Researcher: The target is the archaeal UPF0147 protein ENO35_04000.

Target sequence: MSKAEEELRAVIEVFDDLIGDQSIPRNLRKVITETKEKLMSKKDSLDLRIASAIFALEDLVNDPSLPIHARSSIFTIIGKLESISSSLS

Starting nanobody, numbered sequentially rather than by an antibody scheme: EVQLVESGGGLVQPGGSLRLSCTASGMTGPILSMGWYRQAPGNQRELAATIIVGRGIKYADSVKGRFTISRDKNTVYLQMNSLKPEDTAVYYCHLLLRPGPGVVEGYWGQGTQVTVSS

In silico complex, binder last:
């Protein structure tokens, strides 16, 4: 398993924690779920899947209904995705 | 409705140059990124260069120093210098949009052939 695949798996675990977090409004959990699904789909190259995910998560983190702890988890995901993206170049 | 119009491909000798362009129209929201991906026969489509709003420019290692991406509004350009046979591929324009909150959509051009051969 490559380092990038290993790091991506860790990111997916944080996604799963957020998807199961009932304190997050249902409409926002749907965005998180769809973002995870696109990130795991192998339709596009990993760099493109990462870029798409980051943009979706940045839009999500700006939603005022998002709990503070979830916002922190999403920032962690974004940072990890940025790290993976940098290692791909 | 969303349309990508590519141009600039062709046949060139090693060491030569080509400039690709791609104009986007019919967008349903702000542009998040525009870039170029390439696919050689038998290979997966891979990044060549992309401009990502708020995050800057990213190049594949294989093209750094030889390719320059630039953008003017809805048009993205790829200046390809010092071309090598391994740059031979179909080059695809890619557009990433945000049509609404939490929605990210991607679009591909039809591709333009770049062939580097003596």

Modeller: Every structure and outcome here is predicted, and none comes from a binding measurement.

Researcher: What does L96->M/R98->Y do in the binder's CDR3 loop?

Modeller: It scores far below the starting design, which remains the current lead. There, binder L96 rests against target F55, while binder R98 hydrogen-bonds to the F55 backbone and forms a salt bridge with target D59. The mutant cannot be placed reliably, so its contacts are unknown. Tyrosine lacks the charge for that salt bridge, a plausible cost, though either mutation could be responsible.

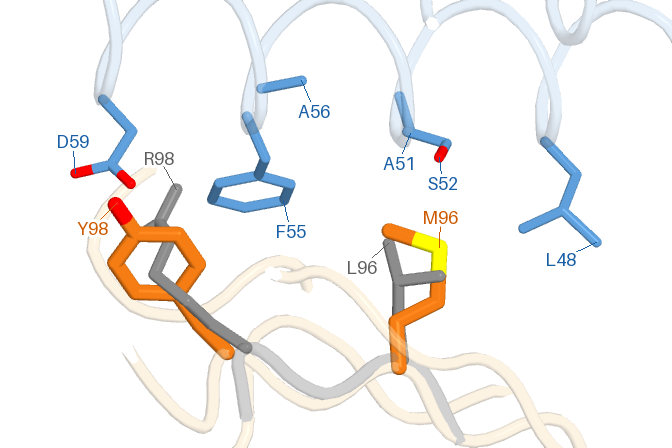
R98->Y/L96->M overlaid on the starting pose, with old side chains in gray, new ones in orange and target residues, including F55 and D59, in blue. Only one of the repeated predictions is pictured each time, with dashes for its possible hydrogen bonds; the discussion ignores those that don't recur across predictions.

Researcher: And G102->V/V104->H, further along that loop?

Modeller: This mutant is expected to be a much weaker binder, and has no dependable pose. In the current lead, the backbones of binder G102 and V104 hydrogen-bond to target D59 and K38 respectively, and the valine side chain sits against target S52, F55 and A56. A larger, more polar histidine may fit that patch poorly, or a branched residue at 102 may distort the loop.

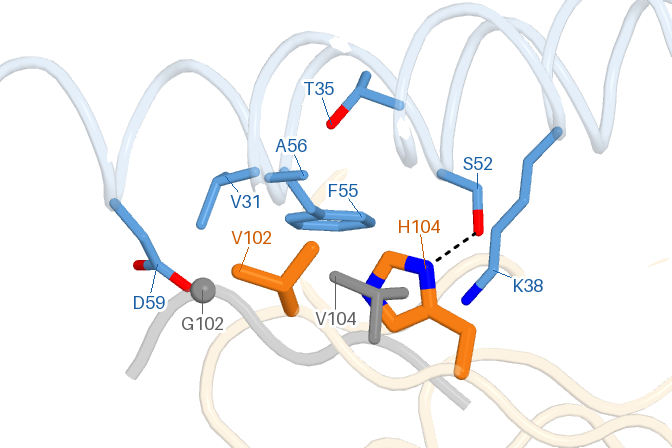
V104->H/G102->V beside target K38, S52, F55, A56 and D59.

Researcher: How does S33->A/P101->Y/V103->I fare?

Modeller: It scores far above the start and becomes the current lead. Binder P101 only grazes target D59, whereas Y101 lies against target V31 and D59 and hydrogen-bonds to D63. Binder I103 gains a light touch on D59, and position 33 in CDR1 has no consistent contact before or after. Tyrosine's ring and hydroxyl seem suited to this partly nonpolar, partly acidic surface, although its contribution is not isolated from the other two.

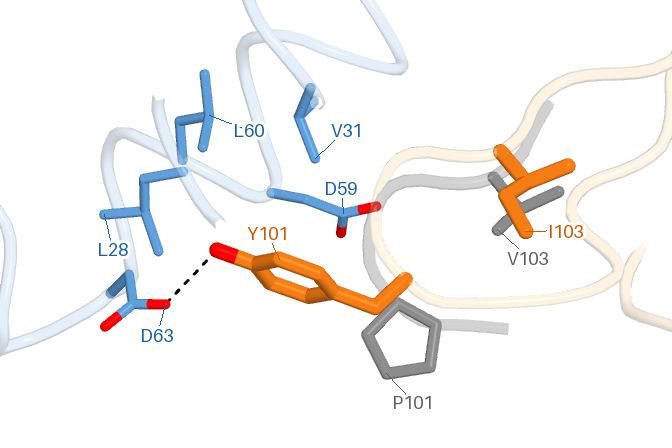
P101->Y/V103->I near target V31, D59 and D63.

Researcher: With those three carried forward, what about K58->Y/Y101->K/G102->L?

Modeller: The prediction is a much weaker binder, with no clear placement. In the current lead, K58 in CDR2 hydrogen-bonds to target S85, while binder Y101 and G102 bond to target D63 and D59. The mutations put both areas at risk, and a flexible lysine may be a poor substitute for the ring despite the nearby acids.

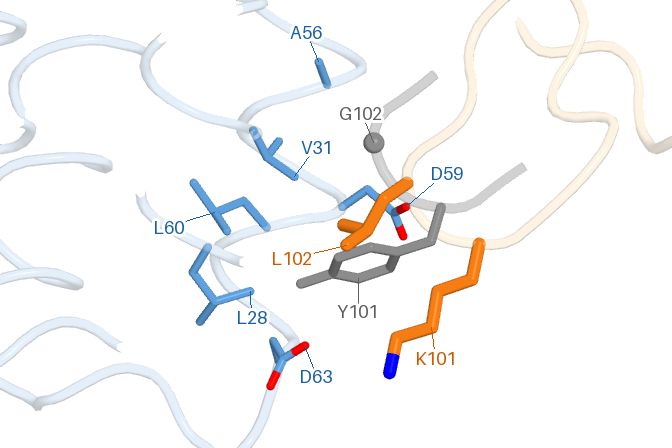
Y101->K/G102->L with target V31, D59 and D63.

Researcher: What happens with Y101->N/I103->F?

Modeller: That scores far below the current lead, and its binding geometry is uncertain. Asparagine can hydrogen-bond, but is probably too short to span target V31 and D63 as the tyrosine does. Binder I103 only skims target D59, so its contacts say little about the effect of phenylalanine.

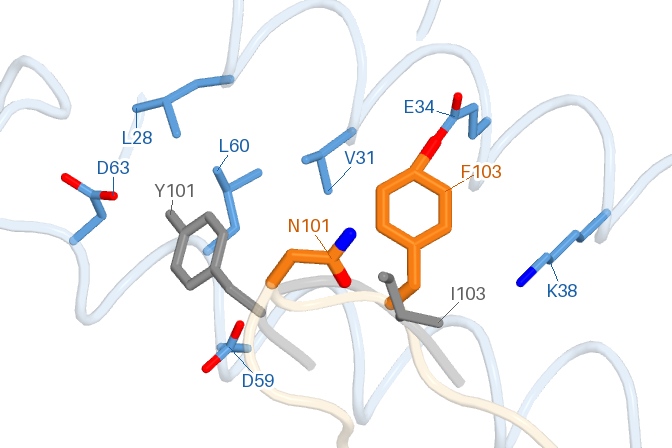
Y101->N/I103->F alongside target V31, K38, D59 and D63.

Researcher: How about L32->W/Y59->I/L96->M, spread over all three binder loops?

Modeller: A much weaker binder is expected. Both leucines touch target F55 in the current lead, while binder Y59 has no stable contact. No trustworthy pose emerges for the mutant. Reshaping two of the side chains around F55 may spoil their fit, though an effect within the nanobody is also possible.

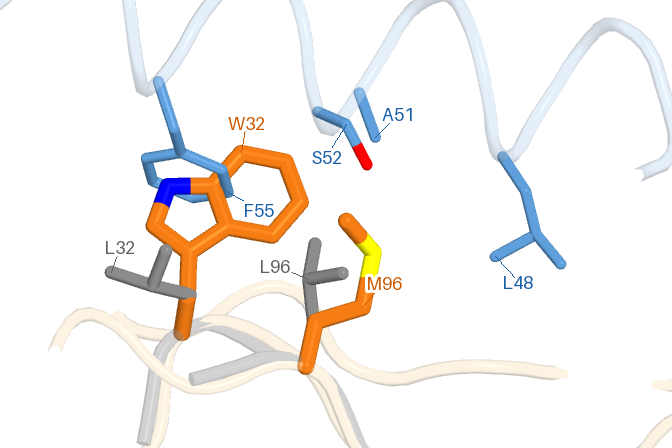
L96->M/L32->W superimposed on the earlier pose, with target L48, A51, S52 and F55.

Researcher: What comes of R98->K/G102->D/V104->A?

Modeller: It scores far below the current lead and lacks a reliable pose. Lysine keeps the charge of binder R98 but has fewer ways to bond to target D59 and the F55 backbone together. Aspartate brings a negative charge near D59, and alanine offers less surface to target S52, F55 and A56. Any of these could contribute.

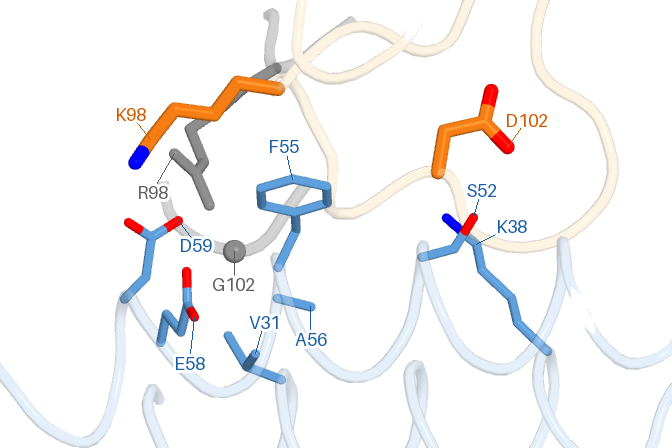
R98->K/G102->D laid over the earlier pose, near target F55, E58 and D59.

Researcher: And the binder mutations L32->I/Y59->T?

Modeller: This one is expected to be a far weaker binder. I32 still meets target F55, and binder position 59 still has no regular contact. Elsewhere, binder R55 gains contact with F55, but binder K58 and R98 lose their hydrogen bonds to the backbones of target S85 and F55, and binder D61 leaves target S89. Even a conservative swap or a change outside the interface may therefore shift how the nanobody sits.

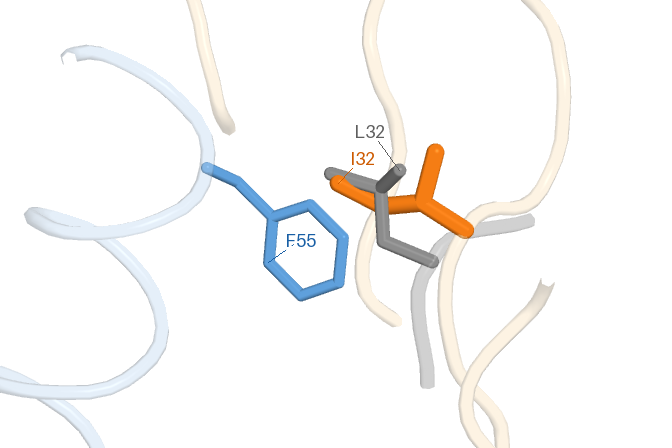
L32->I next to target F55.

Researcher: What is the result for R55->A/L96->W in the binder?

Modeller: It scores above the current lead and takes its place. Where binder L96 reaches only target F55, W96 covers L48, A51, S52 and F55, and binder Y101 now also meets target L28. There are losses: binder A55 cannot keep the arginine's salt bridges to target E58 and E82, and hydrogen bonds from binder Y37 to target D47 and binder K58 to target S85 disappear. Broader packing on a largely nonpolar helix face plausibly outweighs them, though this mutant alone cannot separate the two mutations.

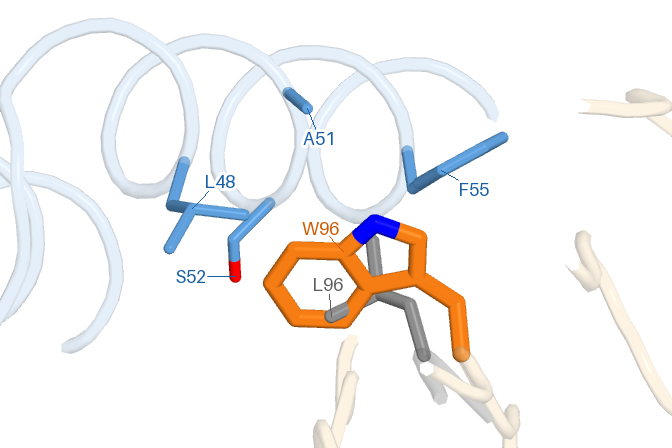
L96->W against target L48, A51, S52 and F55.

Researcher: Building on that pair, what does K58->F/V104->I give?

Modeller: It scores far below the current lead, with no settled pose. Binder K58 now only brushes target S85, while V104 lies against target S52, F55 and A56 and bonds through its backbone to K38. That spot may have no room for isoleucine's extra carbon, but the phenylalanine could also be at fault.

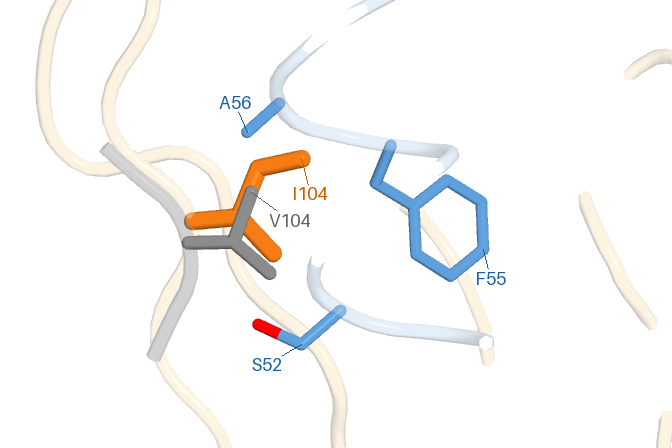
V104->I overlaid on the earlier pose, with target S52, F55 and A56.

Researcher: How does L32->S/G100->P compare?

Modeller: It is expected to be a much weaker binder, and its contacts cannot be assigned. Serine removes most of the nonpolar surface that binder L32 presents to target F55. Binder G100 makes only glancing contact with target D59, but proline there could restrict the shape of CDR3.

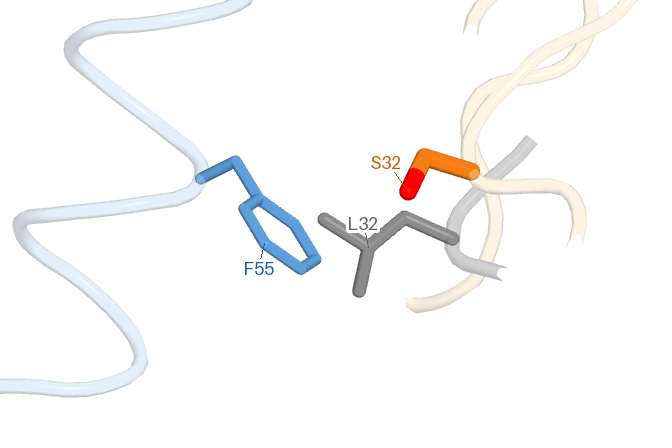
L32->S beside target F55.

Researcher: What about R98->K/Y101->P/G102->Y?

Modeller: The mutant scores far below the current lead. Binder Y102 takes over much of Y101's role, meeting target L28, V31, D59 and L60 and bonding to D63, while keeping the backbone bond to D59. P101 hardly reaches D59. Binder K98 retains the salt bridge but not the bond to the target F55 backbone, and binder V104 loses target K38, S52 and A56. New contacts from binder Y37, K58 and H94 to target D47, S85 and L48, respectively, apparently do not compensate.

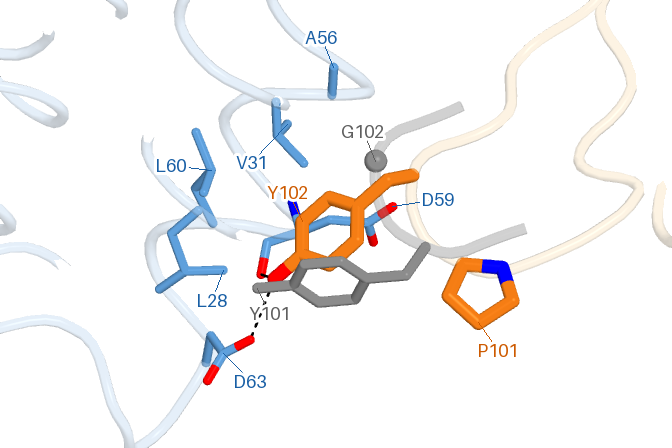
G102->Y/Y101->P with target L28, V31, D59, L60 and D63.

Researcher: And W96->L/Y101->P/G102->Y?

Modeller: Again a much weaker binder is expected. Y102 occupies the tyrosine's patch, P101 grazes target D59, and binder Y37, K58 and H94 make the same gains. This time binder R98 and V104 keep their contacts, but L96 touches only target F55, giving up L48, A51 and S52. That loss may matter, as may the moved tyrosine and the proline that both mutants share.

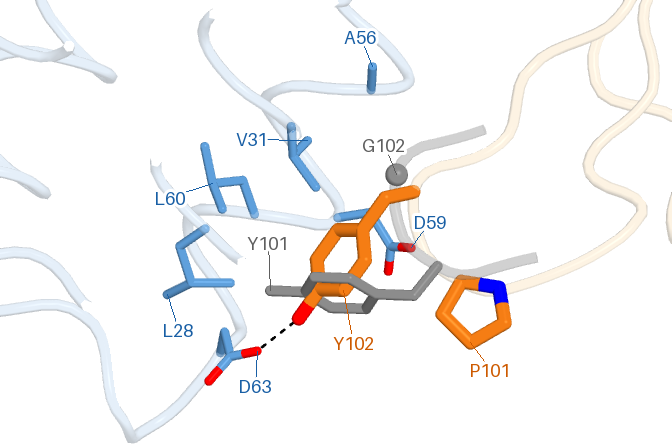
G102->Y/Y101->P near target L28, V31, A56, D59 and D63.

Researcher: What does L32->T/A33->F/Y101->L do?

Modeller: It scores far below the current lead and yields no credible placement. In the current lead, binder L32 and A33 both touch target F55, so threonine may cover that ring less well while phenylalanine crowds it. Leucine at 101 remains hydrophobic but has no hydroxyl for target D63.

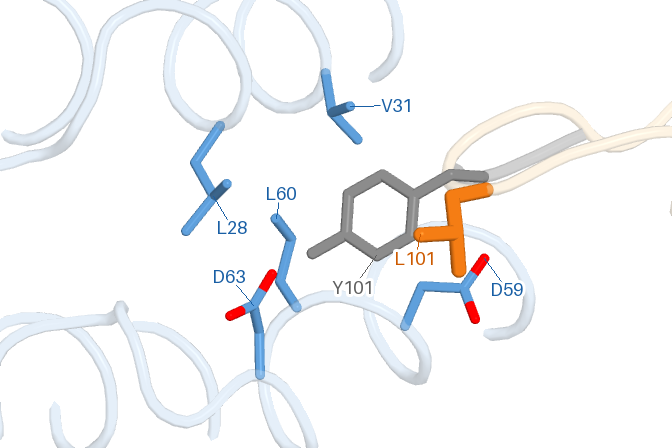
Y101->L superimposed on the earlier pose, among target L28, V31, D59, L60 and D63.

Researcher: How about W96->S/Y101->T?

Modeller: The expectation is a far weaker binder, with its pose unresolved. Two large aromatic side chains become small polar ones. Serine probably cannot cover the target helix from L48 to F55, nor threonine stretch across target L28, V31 and L60 to D63.

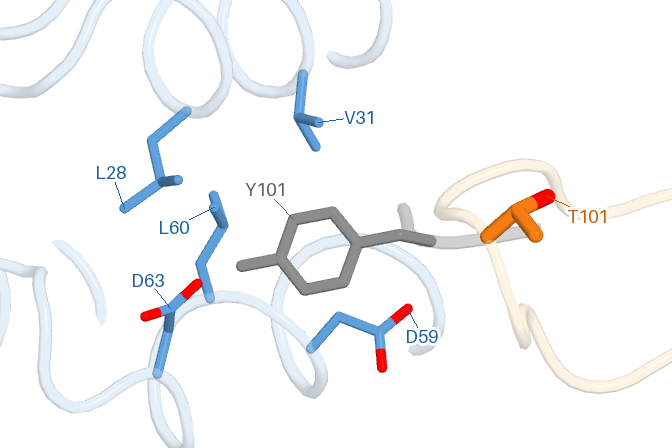
Y101->T laid over the earlier pose, with target L28, V31, L60 and D63.

Researcher: Where does I52->T/W96->L/Y101->P land?

Modeller: It scores far below the current lead, without a reliable pose. Binder positions 96 and 101 revert to their starting residues, which reach much less of the target in the starting design. Threonine also makes position 52 in CDR2 smaller and more polar where it meets target F55. Reduced packing is a reasonable explanation.

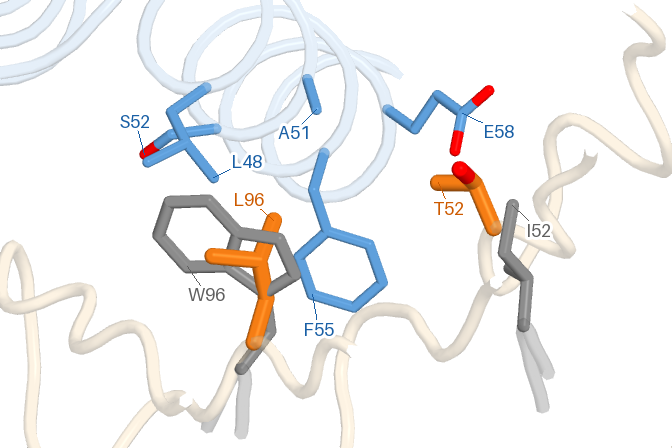
W96->L/I52->T alongside target L48, A51, S52 and F55.

Researcher: What is predicted for L32->W/K58->G/Y101->Q?

Modeller: A much weaker binder is expected, and its position on the target is unclear. Tryptophan may be too bulky where binder L32 meets target F55, and glycine removes the side chain that lightly touches target S85. Glutamine could still hydrogen-bond, but lacks the flat ring that binder Y101 lays on the target.

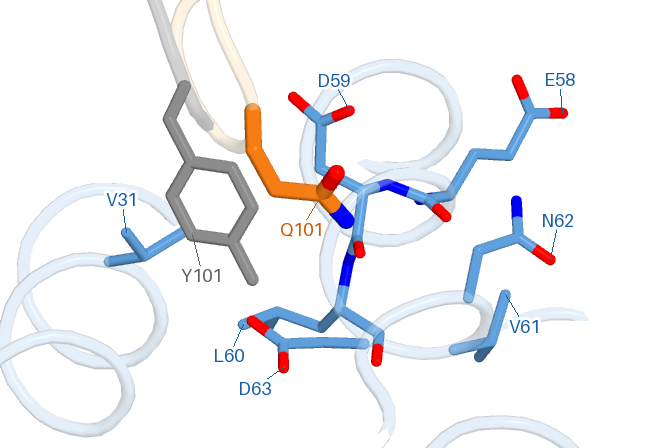
Y101->Q overlaid on the earlier pose, near target V31, D59, L60 and D63.

Researcher: And I52->Y/R98->H/G102->I?

Modeller: This scores far below the current lead and cannot be placed with confidence. Histidine is shorter than arginine and mostly uncharged, so it is unlikely to preserve binder R98's salt bridge to target D59. The other mutations add bulk where binder I52 meets target F55 and binder G102 bonds to D59, which may compound the loss.

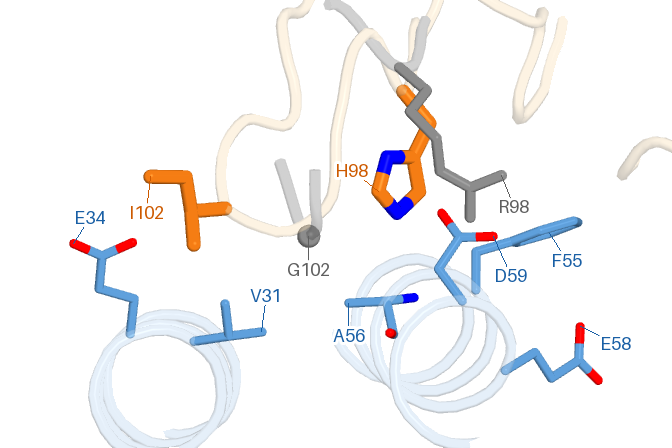
R98->H/G102->I with target F55, A56, E58 and D59.

Researcher: What happens with Y101->L/G102->N?

Modeller: It is expected to be a much weaker binder, with no dependable pose. Leucine cannot make binder Y101's hydrogen bond to target D63. Asparagine could in principle keep binder G102's backbone bond to target D59, but may change the loop's preferred shape.

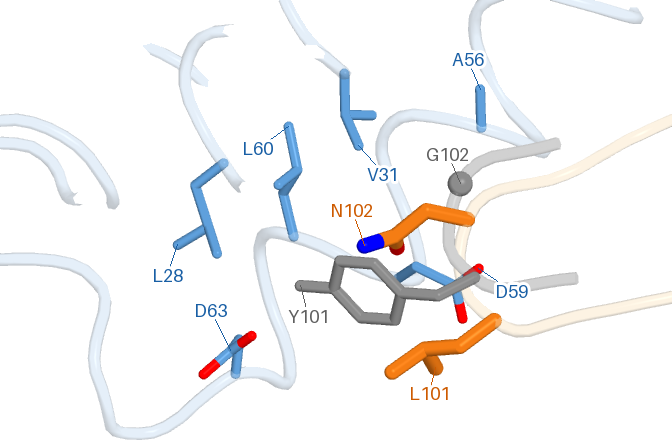
Y101->L/G102->N superimposed on the earlier pose, beside target V31, D59 and D63.

Researcher: Which design is best overall?

Modeller: The one carrying S33->A/R55->A/L96->W/P101->Y/V103->I. It scores far above the start, and its interface is predicted with confidence.

Final sequence: EVQLVESGGGLVQPGGSLRLSCTASGMTGPILAMGWYRQAPGNQRELAATIIVGAGIKYADSVKGRFTISRDKNTVYLQMNSLKPEDTAVYYCHLWLRPGYGIVEGYWGQGTQVTVSS

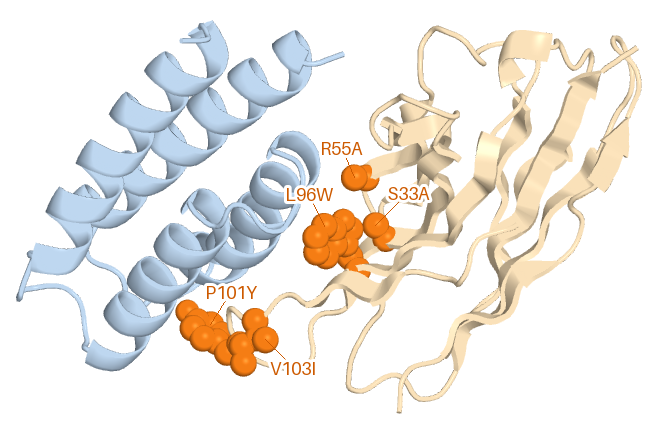
The whole final complex, with the target in pale blue, the binder in pale orange and side chains that differ from the start as orange spheres.

Researcher: What does this target want from a binder?

Modeller: The predictions favor nonpolar side chains around target F55, supplied by binder L32, A33, I52, W96 and V104. A broad aromatic at 96 extends that cover to target L48, which the binder's framework residues Y37 and W108 also touch. They favor tyrosine at binder 101, with a ring for target L28, V31 and L60 and a hydroxyl for D63. Arginine at binder 98 engages target D59 and the F55 backbone, while the backbones of binder G102 and the compact V104 bond to target D59 and K38. The salt bridges from binder R55 appear dispensable, at least alongside W96.

They disfavor mutants that shrink W96, replace or move Y101, exchange R98 or G102, or reshape the final design's side chains around target F55, even conservatively. Because every mutant combines mutations, these preferences are firmer for the arrangement as a whole than for any single position.